The target is a YqcC-like domain-containing protein from Gammaproteobacteria.

Target sequence: MRDSAALAAALQELEGELRQWGLWSLEPPSAAQLASEAPFCADTLAFEQWLQWVFIPQVNQLLATGASLPGPCALRPMGEQAFVHLGRRQTGLLAVLARIDRHASTLVD

Starting nanobody (VHH), numbered sequentially along the chain: QLQLVESGGGLVQAGGSMRLSCAASRNFLSYAAGWHRQAPGKQRELVAKITSQGTIYADSVKGRFTISRDNTKNTVYLQMNSLKVEDTAVYYCAADDLIWNKRYWGQGTQVTVSS

Predicted complex (target, then binder):
């Protein structure tokens, strides 16, 4: 399986996990929230909002254009902090984040 | 590296219009893009930003300036109408990578509004 295809599939799995646990929203963030200058929009977005509205669409766009990734991903550690409230339910979500981190590393320029 | 090059600056009379362009060296569709300005003796300030969910403007330029993007040309524009002397500044293009937490700046282009 091509590394780009594996990453795209992992992003779909991430959407599925977010939906399963009620972390997928229909209301987009405001332009002001997305204009945040804080890393990961941490002052305006929850981590799952950043995943849904920033990370997934931007990485899918890079994959669609054949572009390499500008750098590695470290989503698993961020998820460990953000999803602690899910307890054991977070296991599938963290596993998907780890797969994304691994596949993304093979696509860095 | 992503490189940004501004153009379109110069001298303009108050009340006039000017369009700035910012050309990127590669595809930057995944970036939030914006314009900042720095007047003499002042801090650099946000003028306008374009995101996937819309645009943001500083209050001082709202209704007079319009930011837009042409992704086929890897270019961001700032249309400036009804220019005032206080709009005089060096204008900088910026691209924000919200995933890898980097900001890229252009070299700046001078805009001078004469009365």
């Amino acid at each position: 399986m091509r590394d780009s295809a594996a990453l795209a599939a992992a992003l779909q799995e991430l959407e599925g996990e977010l939906r399963q646990w009620g972390l997928w929203s229909l209301e987009p963030p405001s332009a002001a929230q997305l204009a945040s200058e804080a890393p990961f929009c941490a002052d305006t977005l929850a981590f799952e909002q950043w995943l849904q509205w920033v990370f997934i669409p931007q990485v899918n766009q890079l994959l669609a254009t054949g572009a390499s990734l500008p750098g590695p991903c470290a989503l698993r550690p961020m998820g460990e902090q953000a999803f602690v409230h899910l307890g054991r339910r977070q296991t599938g979500l963290l596993a998907v984040l780890a797969r994304i981190d691994r596949h993304a590393s093979t696509l860095v320029d | 590296q992503l490189q940004l090059v501004e153009s379109g600056g110069g001298l303009v009379q108050a009340g006039g219009s000017m369009r700035l362009s910012c050309a990127a060296s590669r595809n930057f569709l995944s970036y939030a893009a914006g314009w900042h300005r720095q007047a003499p003796g002042k801090q650099r300030e946000l003028v306008a930003k374009i995101t996937s969910q819309g645009t943001i403007y500083a209050d001082s330029v709202k209704g007079r300036f319009t930011i837009s993007r042409d992704n086929t040309k890897n270019t961001v524009y700032l249309q400036m109408n009804s220019l005032k002397v206080e709009d005089t500044a060096v204008y900088y293009c910026a691209a924000d990578d919200l995933i890898w937490n980097k900001r890229y700046w252009g070299q700046g282009t001078q805009v001078t509004v004469s009365s």

All structures and binding effects here come from a computer model's assessment of the interface, not from measurement.

What happens when the nanobody takes S30N in CDR1 and S52R in CDR2?

Result: The mutant is predicted to bind worse, so the starting design remains the current lead. There, S30 rests against target Q58 and forms a backbone hydrogen bond with it, while S52 only grazes target L34. The mutant cannot be placed reliably, so neither substitution can be singled out.

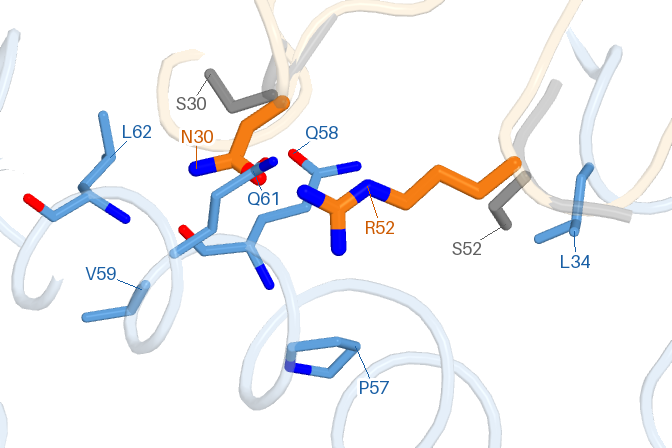
S30N and S52R are overlaid on the earlier pose near target L34, Q58 and Q61, with old side chains gray, new ones orange and target residues blue. The close-ups each come from a single predicted structure, whose polar contacts are dashed; the description keeps to bonds found in a majority of the models.

How do N27E in CDR1 and D96K in CDR3 affect the design?

Result: The pair is predicted to be helpful, and both substitutions are carried forward. Neither original residue has a steady target contact. Now E27 lies against target T65 and K96 hydrogen-bonds to the backbone of target S36 and E37, although binder K49 stops packing against target A35. Lysine's long, positive side chain plausibly suits the carbonyls of this acidic loop, but its share of the gain is not isolated.

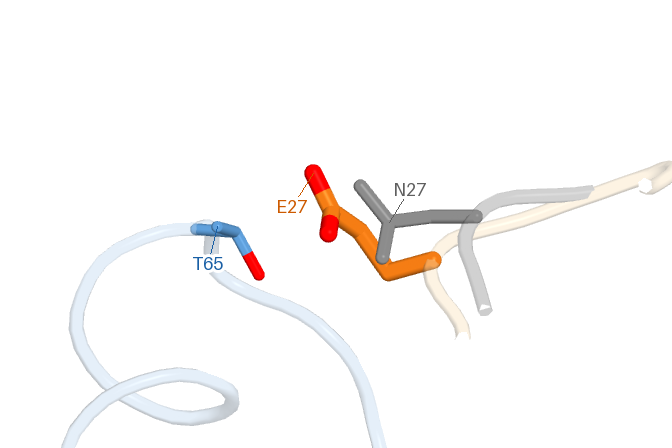
N27E is shown with target T65.

What does I56L do in CDR2?

Result: This substitution is predicted to be harmless but no real help, and it is not kept. Leucine covers target A31 and A32 just as isoleucine does, suggesting that this small nonpolar patch accepts either shape. Binder E27 loses its contact with target T65 at no evident cost.

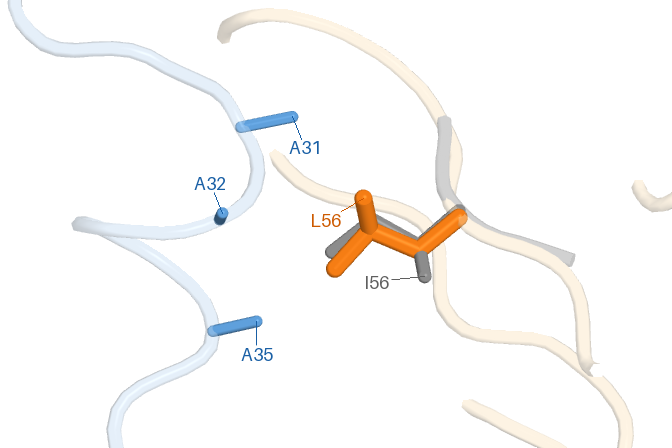
I56L is shown with target A31, A32 and A35.

What about the neighboring substitution T55L?

Result: The mutant is predicted to bind far worse, and the current lead stands. T55 only brushes target A31, and the model finds no dependable pose with leucine. The contacts do not explain so large an effect.

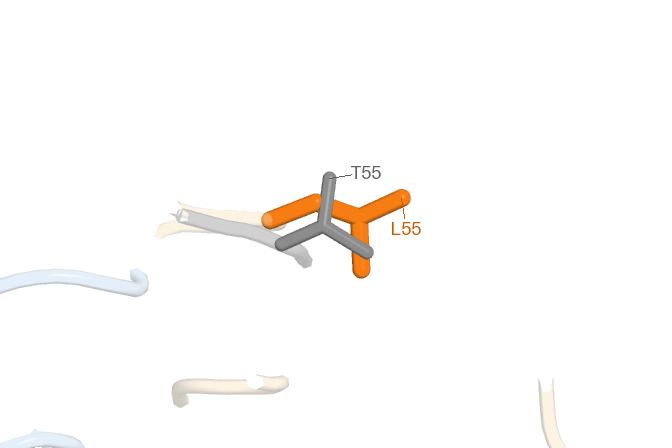
T55L is overlaid on the earlier pose, with no target residue close enough to draw.

How does CDR3 respond to I99L with N101D?

Result: Together they are predicted to be harmful, and neither is kept. L99 still touches target W50 and F55 but trades Q58 for V59, and binder W100 exchanges target L62 for P72 in its packing. D101 stays against target P39 but loses asparagine's hydrogen bond to the backbone of target F40, perhaps because aspartate has no amide hydrogen to donate.

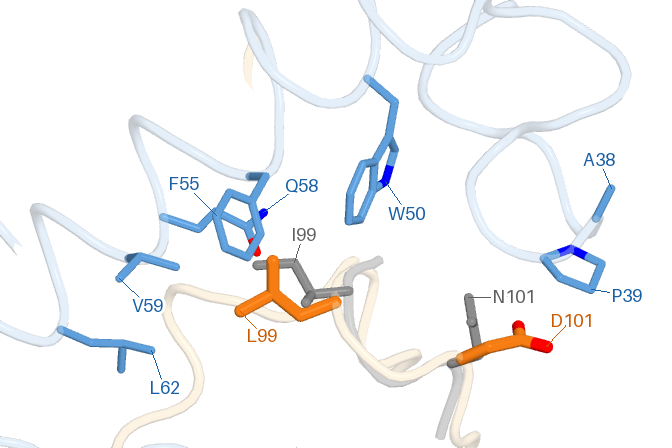
I99L and N101D are shown with target P39, W50, F55, Q58 and V59.

What follows from R26K in CDR1 and I99Y in CDR3?

Result: This mutant is predicted to bind far worse and is set aside. Position 26 makes only glancing contact either way. Y99 keeps target W50 and F55, reaches F40, P70, G71 and C73, and adds hydrogen bonds. However, the pose shifts, separating binder S30 from target Q58 and binder E27 from target T65. The large ring may fit only by displacing the nanobody, so extra contacts at one position need not improve the whole.

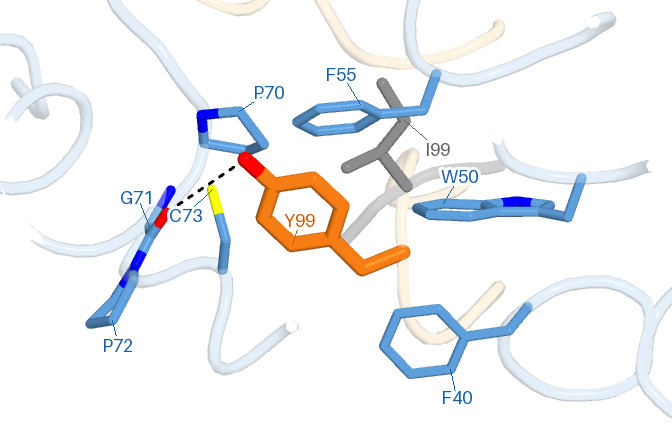
I99Y is shown with target F40, W50, F55 and P70 through C73.

What is the effect of L98I in CDR3?

Result: The substitution is predicted to be harmful, so leucine stays. L98 contacts target C41 and V54 and has a backbone hydrogen bond to target W50; isoleucine retains only V54. The two are the same size, which points to shape: branching next to the backbone may fit poorly here.

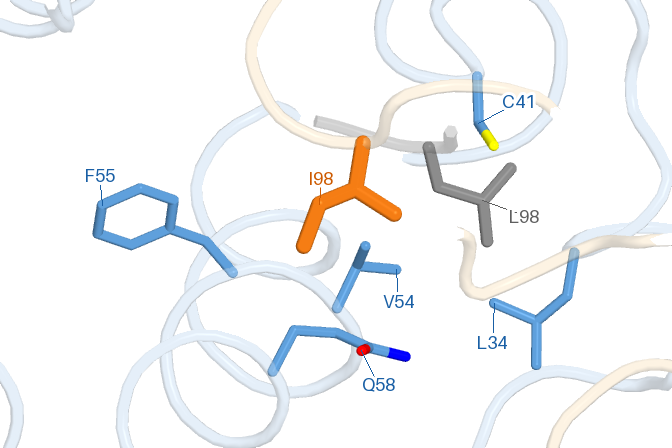
L98I is shown with target L34, C41, V54, F55 and Q58.

And L98V at the same position?

Result: With valine the nanobody is predicted to bind far worse, and the current lead is unchanged. No reliable pose emerges to compare with leucine's contacts at target C41, W50 and V54. Valine branches like isoleucine and is shorter, so it may add poor reach to an awkward shape.

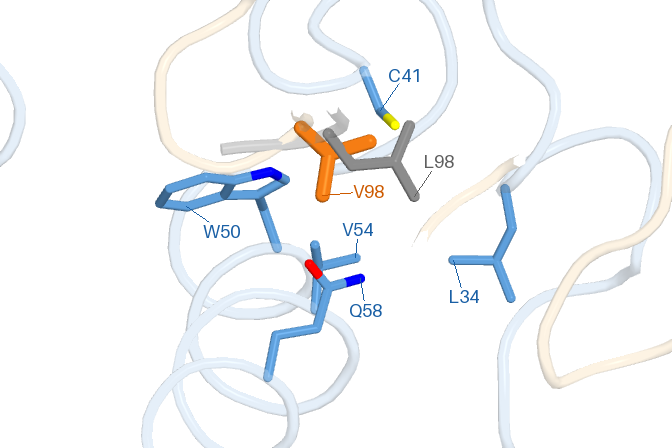
L98V is shown with target L34, C41, W50, V54 and Q58.

How does CDR1 take R26W together with L29I?

Result: The pair is predicted to be very harmful and is dropped. In the current lead, R26 skims target P70 and L29 leans on target Q61. The mutant's placement is uncertain, leaving it open whether the bulky tryptophan, the altered branching or both are responsible.

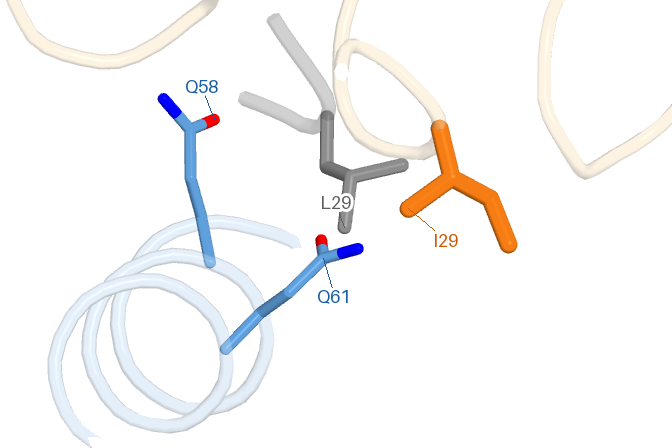
L29I is shown with target Q58 and Q61.

What comes of Q53L in CDR2 and W100N in CDR3?

Result: The mutant is predicted to bind worse and is not kept. L53 holds target L34 but loses P28. W100 lies against target L62, L69, P70 and G71 and hydrogen-bonds to the backbone of G71 and P72, whereas asparagine scarcely reaches that loop. Losing the broad indole ring is a likely cause, though the substitutions are not tested separately.

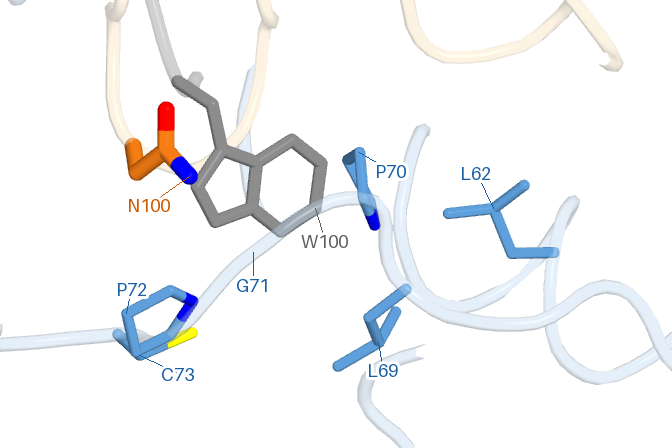
W100N is shown with target L62 and L69 through C73.

How do T51Y in CDR2 and N101Q in CDR3 fare?

Result: They are predicted to be very harmful, and the current lead stays. T51 sits against target L34 and A35, while N101 touches target P39 and hydrogen-bonds to the backbone of F40. Both replacements are larger and might crowd these sites, but without a trustworthy pose this is conjecture.

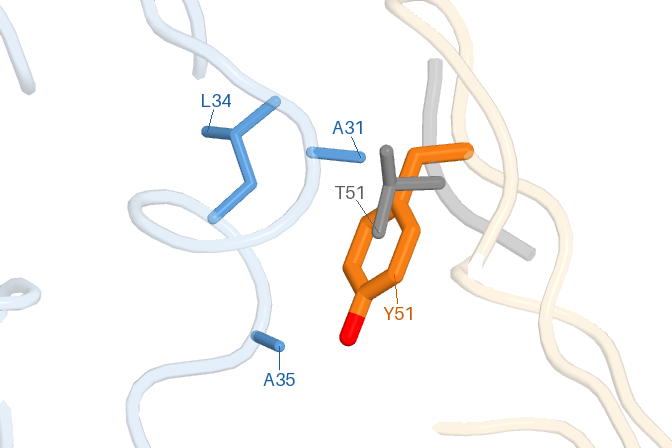
T51Y is shown with target A31, L34 and A35.

What happens with I99V and K102R, both in CDR3?

Result: This mutant is predicted to bind better and becomes the current lead. V99 keeps target W50, F55 and Q58 and adds V54. Where K102 has no steady contact, R102 touches target P70 and hydrogen-bonds to its backbone, plausibly thanks to arginine's reach and multiple donors. New hydrogen bonds also link binder K96 to the backbone of target A38 and binder D97 to target Q58. Meanwhile, binder E27 leaves target T65, and binder S30 loses its backbone bond to target Q58. The credit belongs to the pair.

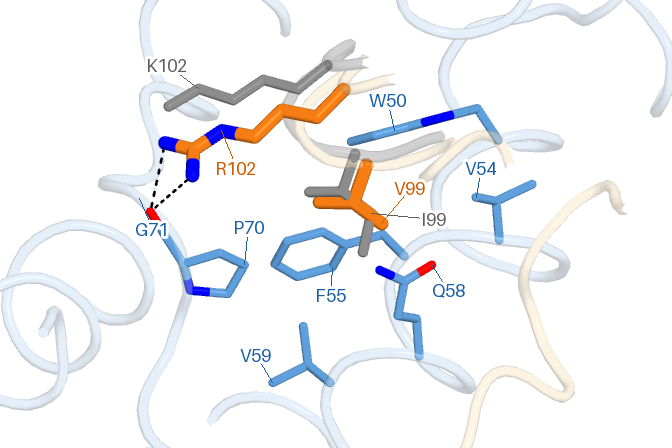
I99V and K102R are shown with target W50, V54, F55, Q58 and P70.

What do W100L and R103K do in CDR3?

Result: The mutant is predicted to bind far worse, so both are discarded. K103 preserves arginine's salt bridge to target E37, but L100 retains only target G71 from tryptophan's patch and loses the hydrogen bonds. Binder D97 and L98 also lose their bonds to target Q58 and W50, respectively. Taken with W100N, this suggests that a smaller side chain, polar or nonpolar, struggles to replace the indole.

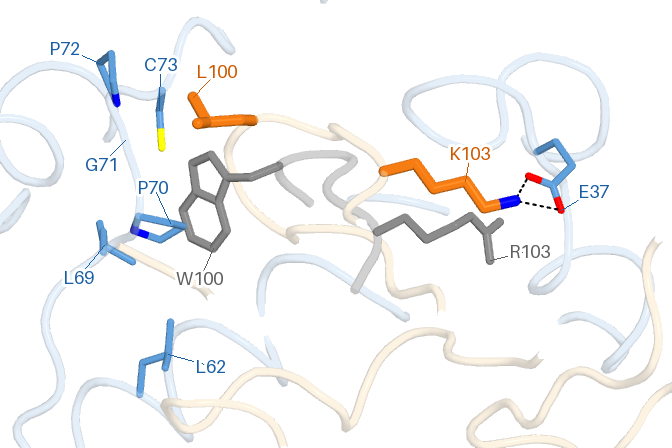
W100L and R103K are shown with target E37, L62 and L69 through C73.

How does S30F in CDR1 change things?

Result: The substitution is predicted to be helpful and joins the current lead. Serine touches and hydrogen-bonds to target Q58. Phenylalanine gives up that bond but spreads across target P57, Q58 and Q61. As the only change, it earns the credit, probably because the proline ring and the glutamines' methylene groups offer a surface for an aromatic ring.

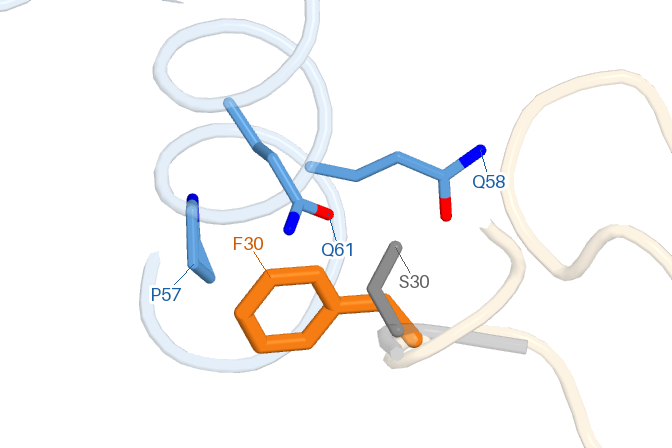
S30F is shown with target P57, Q58 and Q61.

What about F30T in CDR1 combined with N101W in CDR3?

Result: The combination is predicted to be very harmful and is not adopted. T30 touches only target Q58, giving up P57 and Q61. W101 lies along target E37, A38 and P39 but loses both packing and hydrogen bonding with F40. Binder K96 trades its bonds to the backbone of target E37 and A38 for a salt bridge with E37. Either substitution could contribute to the decline.

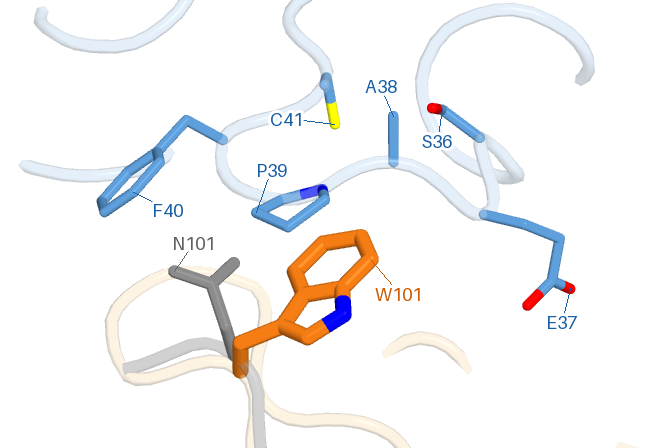
N101W is shown with target S36 through C41.

What is the effect of E27P in CDR1 with S52T in CDR2?

Result: The mutant is predicted to bind far worse, and the current lead holds. There, E27 rests on target Q61 and S52 lightly touches target L34. Proline could distort CDR1, or threonine could crowd CDR2, but the model offers no firm pose to tell these apart.

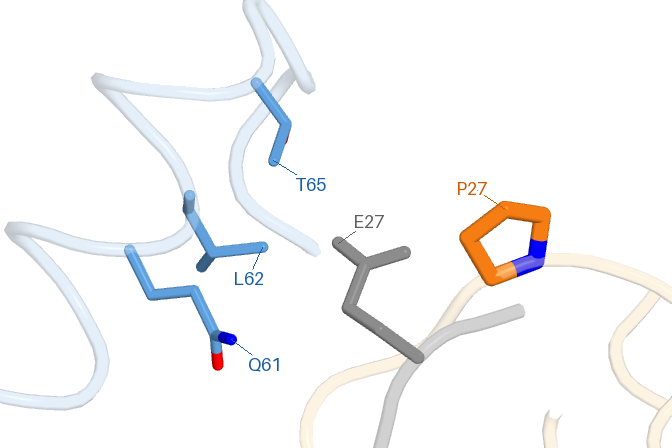
E27P is overlaid on the earlier pose near target Q61, L62 and T65.

The best design overall carries N27E, S30F, D96K, I99V and K102R. It has a confidently modelled interface and is predicted to bind far better than the starting nanobody.

Final sequence: QLQLVESGGGLVQAGGSMRLSCAASREFLFYAAGWHRQAPGKQRELVAKITSQGTIYADSVKGRFTISRDNTKNTVYLQMNSLKVEDTAVYYCAAKDLVWNRRYWGQGTQVTVSS

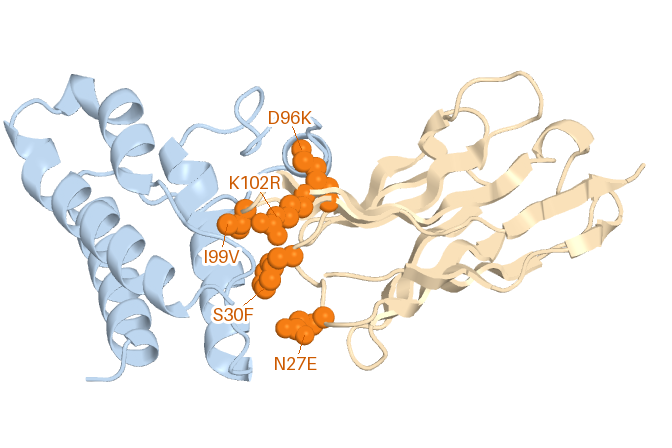
The final complex shows the target in pale blue, the binder in pale orange and the side chains that differ from the start as orange spheres.

Against this target, the predictions favor a nonpolar CDR3 core: leucine at 98 against target V54, a compact valine or isoleucine at 99 against target W50 and F55, and tryptophan at 100 spanning target L62 and the L69 to P72 loop. Around it they favor hydrogen-bond donors that reach the target's loop backbone, namely binder K96, N101 and R102. Binder D97 bonds to target Q58, and positive side chains at 49 and 103 pair with target E37. In CDR1, phenylalanine at 30 suits the target helix from P57 to Q61. In CDR2, T51 and Q53 meet target L34, while isoleucine or leucine at 56 covers target A31 and A32.

The predictions disfavor isoleucine or valine at binder position 98 and leucine at 55. With less certainty, because the substitutions come in pairs, they also argue against shrinking W100, replacing N101, putting leucine or tyrosine at 99, enlarging T51 or S52, and placing proline at 27.